The starting design was a 63-residue minibinder whose second and third helices lay against a protein-tyrosine-phosphatase from Gemmatimonadota. No binder described here was made or assayed; all structures and binding effects are predictions.

Target: MGSRNVLHVTFVCTGNTCRSPMAEVIAGRIIAERGIEHVTVGSAGSAAWPGDPASDGAREATREAGLDLESHRSMPLTEEVVAASGLLLCMTGHHLRRCEELGGRGRSRLLTEMAGEEGRVDDPFGGSARVYRATFDQLVRLVGVVLDTVARDAESES

Starting design: KTLEDYEKELDEIFKDNEDFEEAFELAVLLLRELYKEGKISTKEYEKVKKKLKKKRRKYYKRR

The predicted pose of the binder on its target:
């Protein structure tokens, strides 16, 4: 076989307008900066409707970091999304349970737990710019740690 | 059952769950299930969807 398996990582929150879009765009930058070629990223929401833009707070926090969520459109978490995902990274326990119900058992993890931390990524929805920035900064840290782990694990298995 | 009956079931989800985010997820999932099973029309689905979106905005506006 002349190619490596590509791992598709899906970040999961409720509306796919705040936490998971921010995580996705952060991950995309890190993948590009570190030259990770075998990982792709996406995001979905356990209670999302298709086609909603990212929230104003999420767009502002990402813009402040030189990233762009203006083209983001929300996507529902479905059996098809779960089936296409090699790893699902969930913001809270109820997102994790939903991923497992949709066929993601064994491939779904709390983002914080996979980063070696306790807790969860709380919903910034309706919060101030300060709350969104704090959530963004948390995601930068967590996603950075997790992508290091994912990249190393993929290399070990090849 | 009528749309009004299903809307009462949705209201009970919010009454039974202290965590608003989890209650909202459960309500949306029930709405989707009702639509998938043909128990509500597309028009009824869109009406309830709009109400749920408004409820979320109102909840977070108070915080």
């Amino acid at each position: 076989m002349g190619s490596r398996n590509v791992l598709h990582v899906t970040f999961v929150c409720t509306g796919n307008t705040c936490r998971s879009p921010m995580a996705e765009v952060i991950a995309g930058r890190i993948i590009a900066e570190r030259g990770i070629e075998h990982v792709t990223v996406g995001s979905a929401g356990s209670a999302a409707w298709p086609g909603d833009p990212a929230s104003d707070g999420a767009r502002e926090a990402t813009r402040e970091a030189g990233l762009d969520l203006e083209s983001h459109r929300s996507m529902p978490l479905t059996e098809e999304v779960v089936a296409a995902s090699g790893l699902l990274l969930c913001m809270t326990g109820h997102h994790l349970r939903r991923c497992e119900e949709l066929g993601g058992r064994g491939r779904s993890r709390l983002l914080t737990e996979m980063a070696g931390e306790e807790g969860r990524v709380d919903d910034p929805f309706g919060g101030s710019a300060r709350v969104y920035r704090a959530t963004f900064d948390q995601l930068v840290r967590l996603v950075g740690v997790v992508l290091d782990t994912v990249a190393r694990d993929a290399e070990s298995e090849s | 059952k009528t749309l009004e009956d299903y809307e009462k079931e949705l209201d009970e989800i919010f009454k039974d769950n202290e965590d608003f985010e989890e209650a909202f997820e459960l309500a949306v999932l029930l709405l989707r299930e009702l639509y998938k099973e043909g128990k509500i029309s597309t028009k009824e689905y869109e009406k309830v969807k709009k109400k749920l979106k408004k409820k979320r905005r109102k909840y977070y506006k108070r915080r």

From binder helix 2, Glu21 paired with target Arg19, while Phe24 and Val28 covered target loop residues Ala47 and Trp49. From helix 3, Lys53 paired with target Asp52, and Arg56 and Tyr60 met target Asp123 and Phe125. Each variant mutated the best binder so far, termed the parent. Residues are the binder's unless marked as target.

## Variant 1

The predicted outcome for glutamate 21 to lysine, leucine 29 to glutamate and lysine 49 to valine, relative to the parent, was a large loss. No reliable pose emerged. Glu21 had hydrogen-bonded to target Thr14 and paired with target Arg19, which a lysine would probably repel.

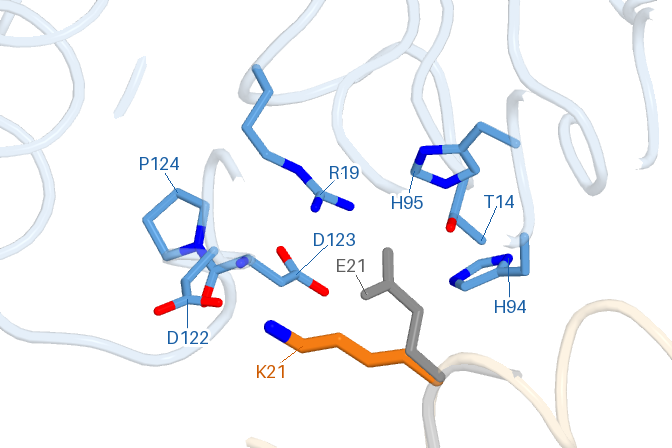
Glutamate 21 (gray) to lysine (orange), overlaid on the parent's pose, with target residues including Thr14 and Arg19 in blue. The close-ups each come from a single predicted structure, whose polar contacts are dashed; the text counts only contacts that most of the models share.

## Variant 2

With aspartate 19 to glutamate, glutamate 22 to tyrosine and valine 28 to isoleucine applied, modelled binding went down. Positions 19 and 28 kept their partners, but Tyr22 lost the salt bridge to target Arg97, and Phe24 left target Ala47, perhaps displaced by the bulkier Ile28.

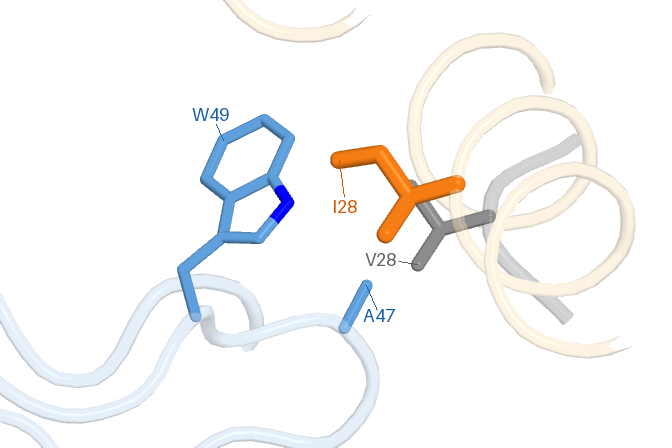
Valine 28 to isoleucine, with target Ala47 and Trp49.

## Variant 3

Predicted affinity for the variant combining phenylalanine 24 to glycine, valine 28 to leucine and leucine 29 to phenylalanine fell sharply. The binder could not be placed with confidence. Glycine removed the ring covering target Ala47 and Trp49 and may also have destabilized helix 2.

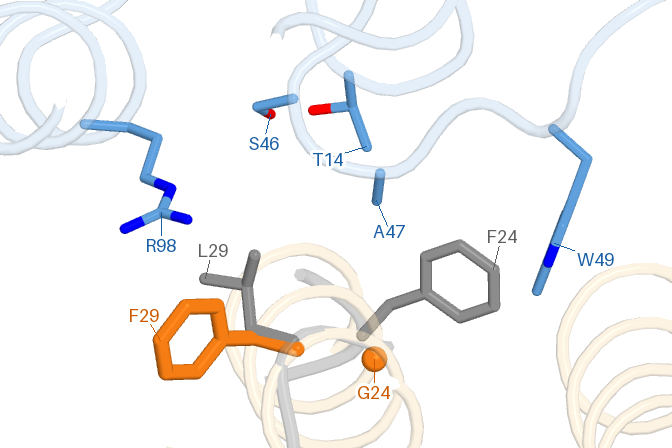
Leucine 29 to phenylalanine and phenylalanine 24 to glycine, overlaid on the parent's pose, with target Ala47, Trp49 and Arg98.

## Variant 4

For computed binding, glutamate 21 to tyrosine, phenylalanine 24 to tryptophan and lysine 53 to aspartate were detrimental. Salt bridges to target Arg19, Asp52 and Arg97 disappeared, and Asp53 put a like charge beside target Asp52. These costs apparently outweighed new contacts with target Trp49 and Arg98.

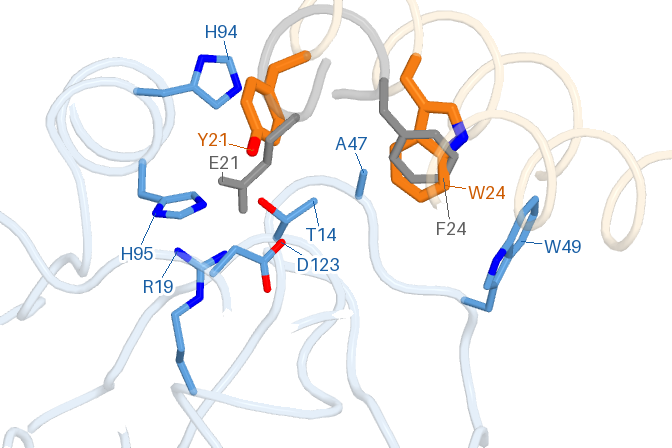
Glutamate 21 to tyrosine and phenylalanine 24 to tryptophan, with target Thr14, Arg19 and Ala47.

## Variant 5

Against the parent, leucine 52 to tryptophan, lysine 53 to arginine and tyrosine 60 to methionine gave a large predicted loss. Without a dependable pose, the cause was uncertain. Methionine lacked the hydroxyl for bonding to target Asp123, and tryptophan added bulk at a helix 3 position that had made no persistent target contact.

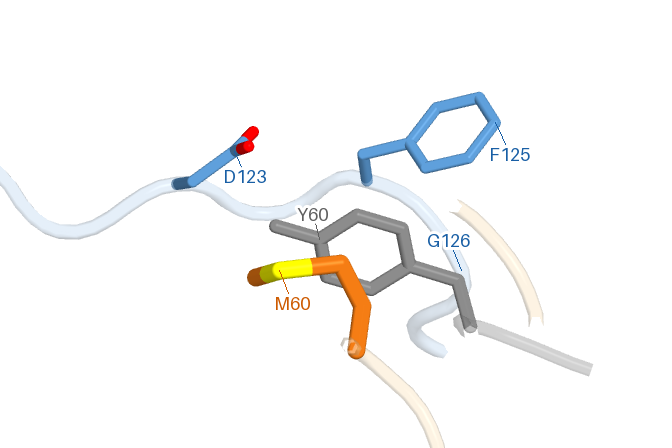
Tyrosine 60 to methionine, with target Asp123 and Phe125.

## Variant 6

When arginine 56 to phenylalanine and tyrosine 60 to glutamate were introduced, expected binding decreased. Both positions still touched target Phe125 but lost their polar links to target Asp123. The more negative helix end plausibly suited that aspartate poorly.

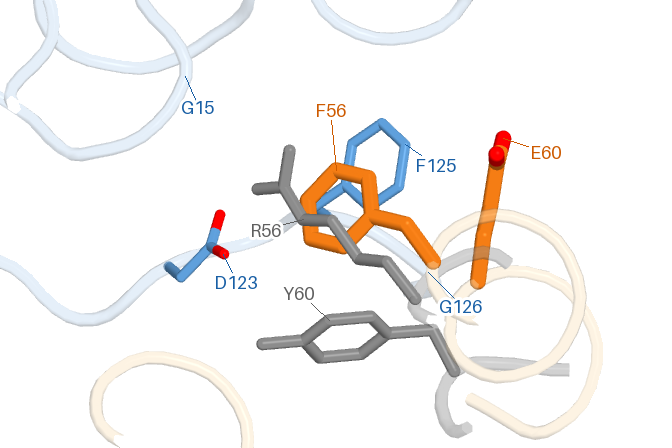
Tyrosine 60 to glutamate and arginine 56 to phenylalanine, with target Asp123 and Phe125.

## Variant 7

Predicted affinity with phenylalanine 24 to tyrosine and leucine 29 to isoleucine went up, and this variant became the parent. Tyr24 kept a ring against target Ala47 and added a hydrogen bond to target Trp49, while Ile29 still met target Arg98. Tyr45 lost its bond to target Trp49, but Leu31 and Leu52 settled against that residue, suggesting a better-enclosed indole ring.

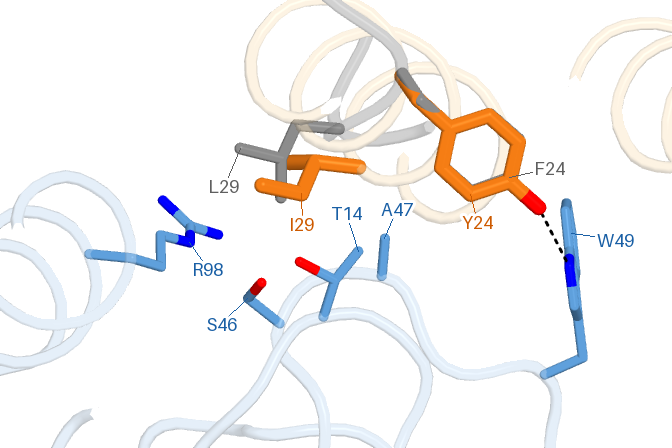
Phenylalanine 24 to tyrosine and leucine 29 to isoleucine, with target Ala47, Trp49 and Arg98.

## Variant 8

For modelled binding, lysine 49 to glutamate, lysine 53 to arginine and arginine 56 to lysine were beneficial, and all were carried forward. Contacts with target Trp49, Asp52 and Phe125 persisted, and Tyr60 reached target Gly126. However, positions 56 and 60 both lost their links to target Asp123, so the contacts did not readily explain the gain.

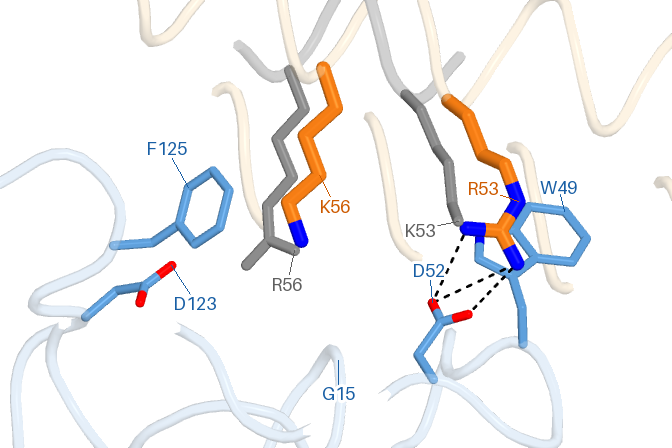
Lysine 53 to arginine and arginine 56 to lysine, with target Trp49, Asp52, Asp123 and Phe125.

## Variant 9

The computed outcome for glutamate 22 to glutamine, glutamate 25 to alanine and arginine 32 to glutamate was a loss. Gln22 stayed against target His94, but Ala25 could not hydrogen-bond to target Ser46 or His94, and Glu32 gave up bonds to the target backbone. Helix 2 probably lost too much polar anchoring.

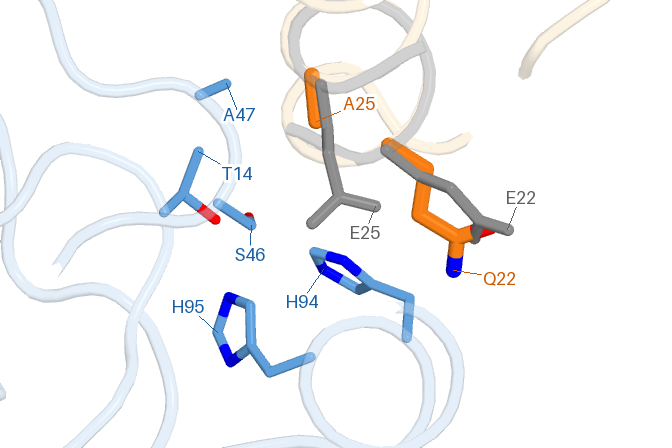
Glutamate 25 to alanine and glutamate 22 to glutamine, with target Ser46 and His94.

## Variant 10

With arginine 32 to valine and glutamate 49 to lysine applied, predicted binding stayed about level, and the parent was retained. Val32 lost the backbone hydrogen bonds to target Ser46 and Ala48. Either these mattered little, or new contacts, Tyr45 with target Trp49 and Tyr60 with target Asp123, compensated.

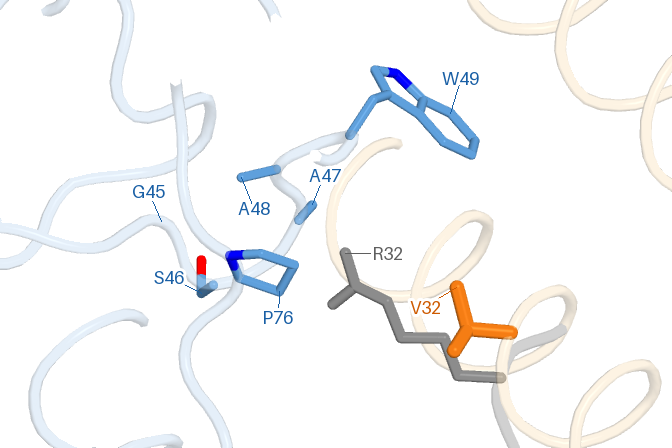
Arginine 32 to valine, with target Ser46, Ala47 and Ala48.

## Variant 11

Expected affinity with leucine 31 to isoleucine, arginine 32 to glutamine and glutamate 49 to asparagine dropped steeply. Asn49 still touched target Trp49, but Ile31 did not, and Gln32 lost the backbone bonds. Since variant 10 had tolerated losing those bonds, reduced packing at position 31 may have contributed.

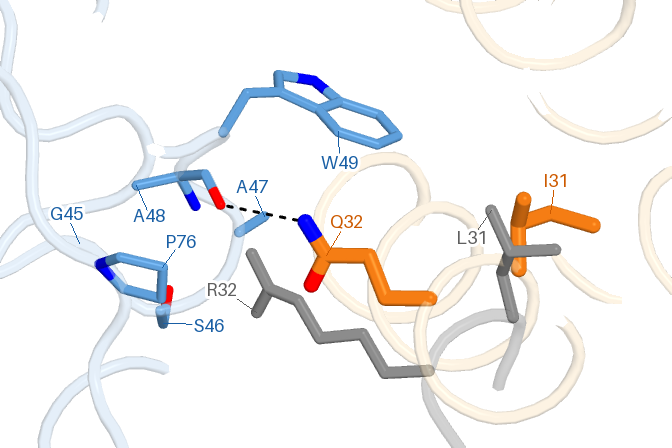
Arginine 32 to glutamine and leucine 31 to isoleucine, with target Ser46, Ala48 and Trp49.

## Variant 12

For predicted binding, glutamate 18 to aspartate, leucine 26 to lysine and lysine 55 to arginine were favorable, giving a new parent. These positions, in a loop, helix 2 and helix 3 respectively, made no lasting target contact before or after. Tyr60 regained its hydrogen bond to target Asp123, suggesting an indirect effect.

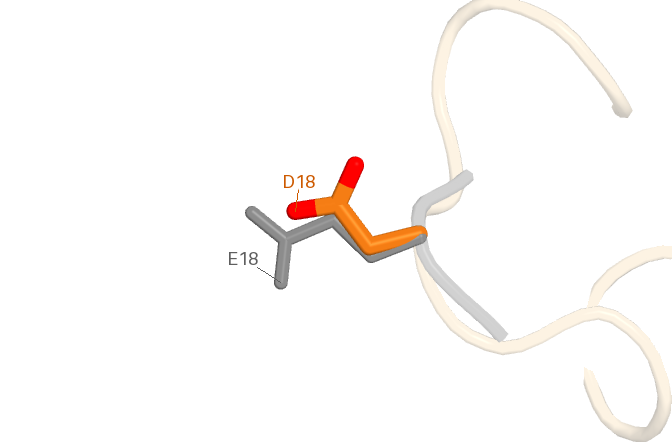
Glutamate 18 to aspartate, with no target residue near enough to show.

## Variant 13

The modelled outcome for tyrosine 24 to tryptophan, arginine 53 to methionine and arginine 63 to lysine was a large loss. The hydrogen bond from position 24 to target Trp49 and the salt bridge from 53 to target Asp52 vanished, as did a glancing contact from the terminal residue. Leu31 and Leu52 also left target Trp49, possibly because the larger ring disturbed the fit.

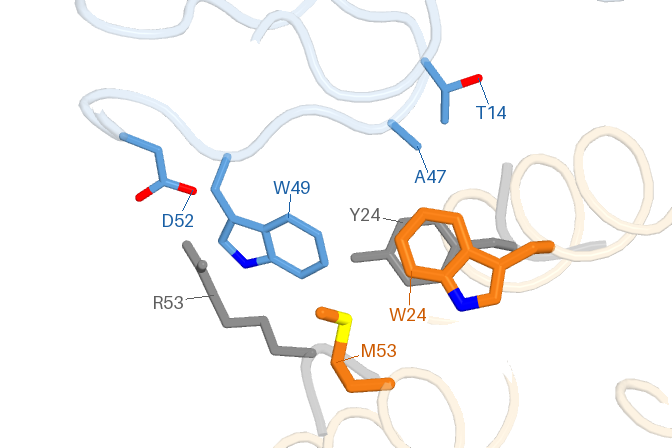
Tyrosine 24 to tryptophan and arginine 53 to methionine, with target Trp49 and Asp52.

## Variant 14

When tyrosine 45 to lysine and arginine 57 to lysine were applied, computed binding declined. Of these helix 3 residues, only Tyr45 had even grazed the target, at Trp49. Yet Leu31 lost target Trp49 and Arg32 lost its bond to target Ser46, so the tyrosine may have supported helix 2.

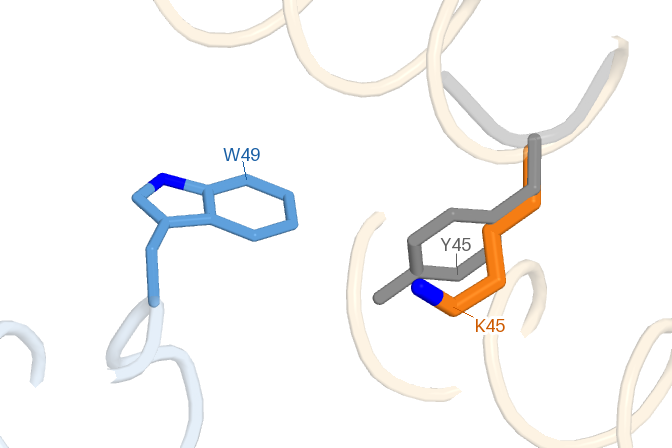
Tyrosine 45 to lysine, with target Trp49.

## Variant 15

Predicted affinity with tyrosine 24 to glutamine and valine 28 to methionine fell greatly, and no trustworthy pose was found. Both parent residues had contacted target Ala47 and Trp49. Flexible chains probably fitted this nonpolar patch less well than a ring and a compact valine.

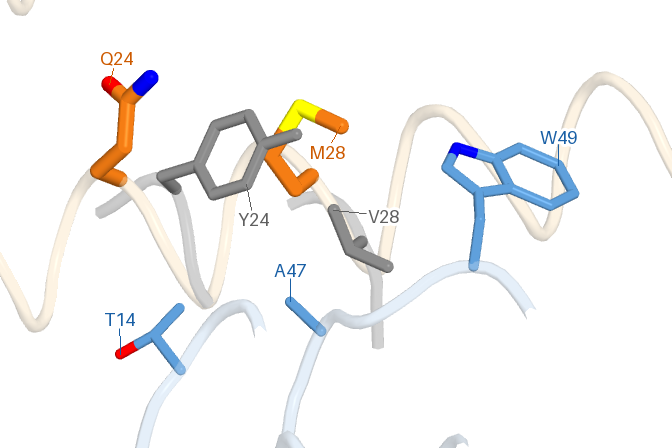
Valine 28 to methionine and tyrosine 24 to glutamine, with target Ala47 and Trp49.

## Variant 16

For expected binding, glutamate 22 to isoleucine, isoleucine 29 to lysine and arginine 53 to isoleucine were strongly detrimental. Ile22 still met target His94. Lys29 paired with target Glu101 but lay beside the positive target Arg98, and Ile53 could not pair with target Asp52. Poorer charge matching and the loss of Leu31 from target Trp49 were plausible causes.

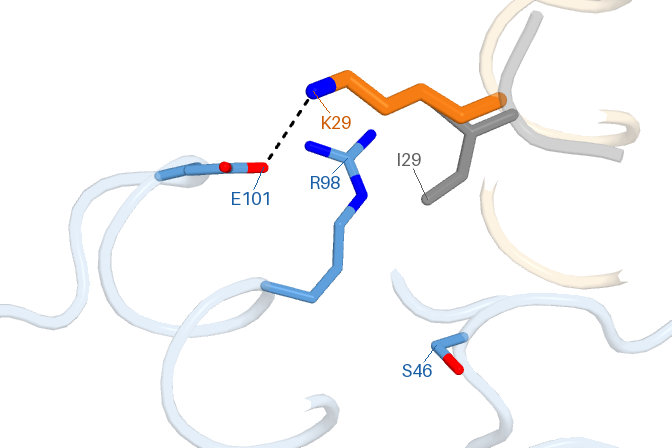
Isoleucine 29 to lysine, with target Arg98 and Glu101.

## Variant 17

Relative to the parent, the predicted outcome for glutamate 7 to methionine, tyrosine 45 to lysine and valine 48 to threonine was a loss. None of the new residues, in helices 1 and 3, consistently touched the target. Asp18 gained a salt bridge to target Arg120, but Arg32 again lost target Ser46, perhaps reflecting altered packing within the binder.

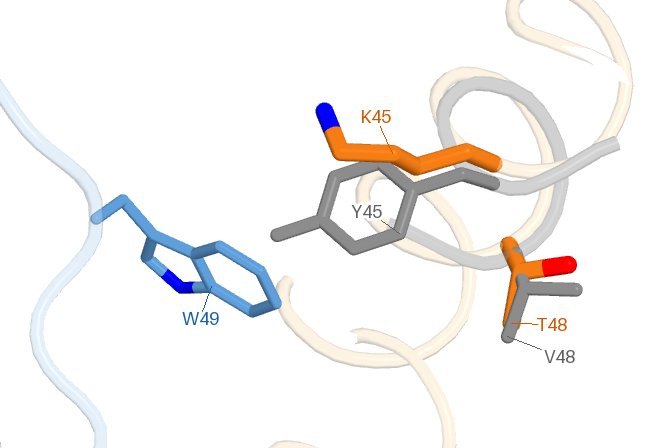
Tyrosine 45 to lysine and valine 48 to threonine, with target Trp49.

## Final design and target preferences

Variant 12 was the best design. It combined the mutations of variants 7, 8 and 12, had a confidently modelled interface and was predicted to bind far better than the start.

Final design: KTLEDYEKELDEIFKDNDDFEEAYEKAVILLRELYKEGKISTKEYEKVEKKLRKRKRKYYKRR

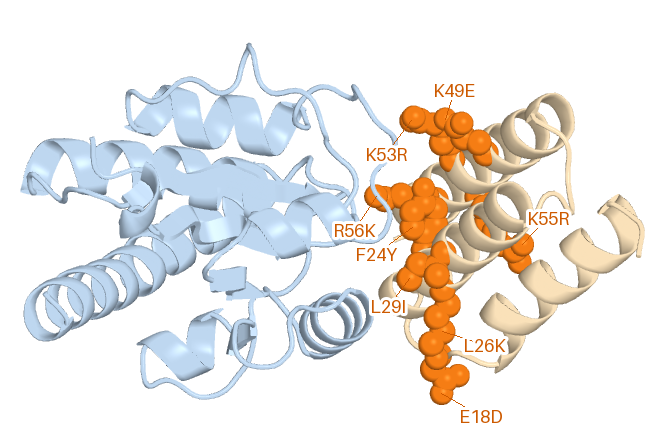
The final complex, with the target pale blue, the binder pale orange and side chains that differ from the start as orange spheres.

Because mutations always came in groups, individual preferences are inferred. The predictions favored enclosing target Trp49 with a hydrogen-bonding tyrosine at 24, a compact valine at 28 and leucines at 31 and 52, with Tyr45 in support. Around this core they favored glutamate at 21 for target Arg19, glutamates at 22 and 25 near target His94, an aliphatic residue at 29 against target Arg98, and a positive residue at 53 for target Asp52. Near target Asp123 and Phe125, they favored a basic residue at 56 and tyrosine at 60.

Position 49 accepted either charge, and Arg32 was replaceable in one combination. The predictions disfavored variants that placed like charges beside target Arg19, Asp52 or Arg98, removed the positive charge at 53, or put glycine, glutamine or tryptophan at 24.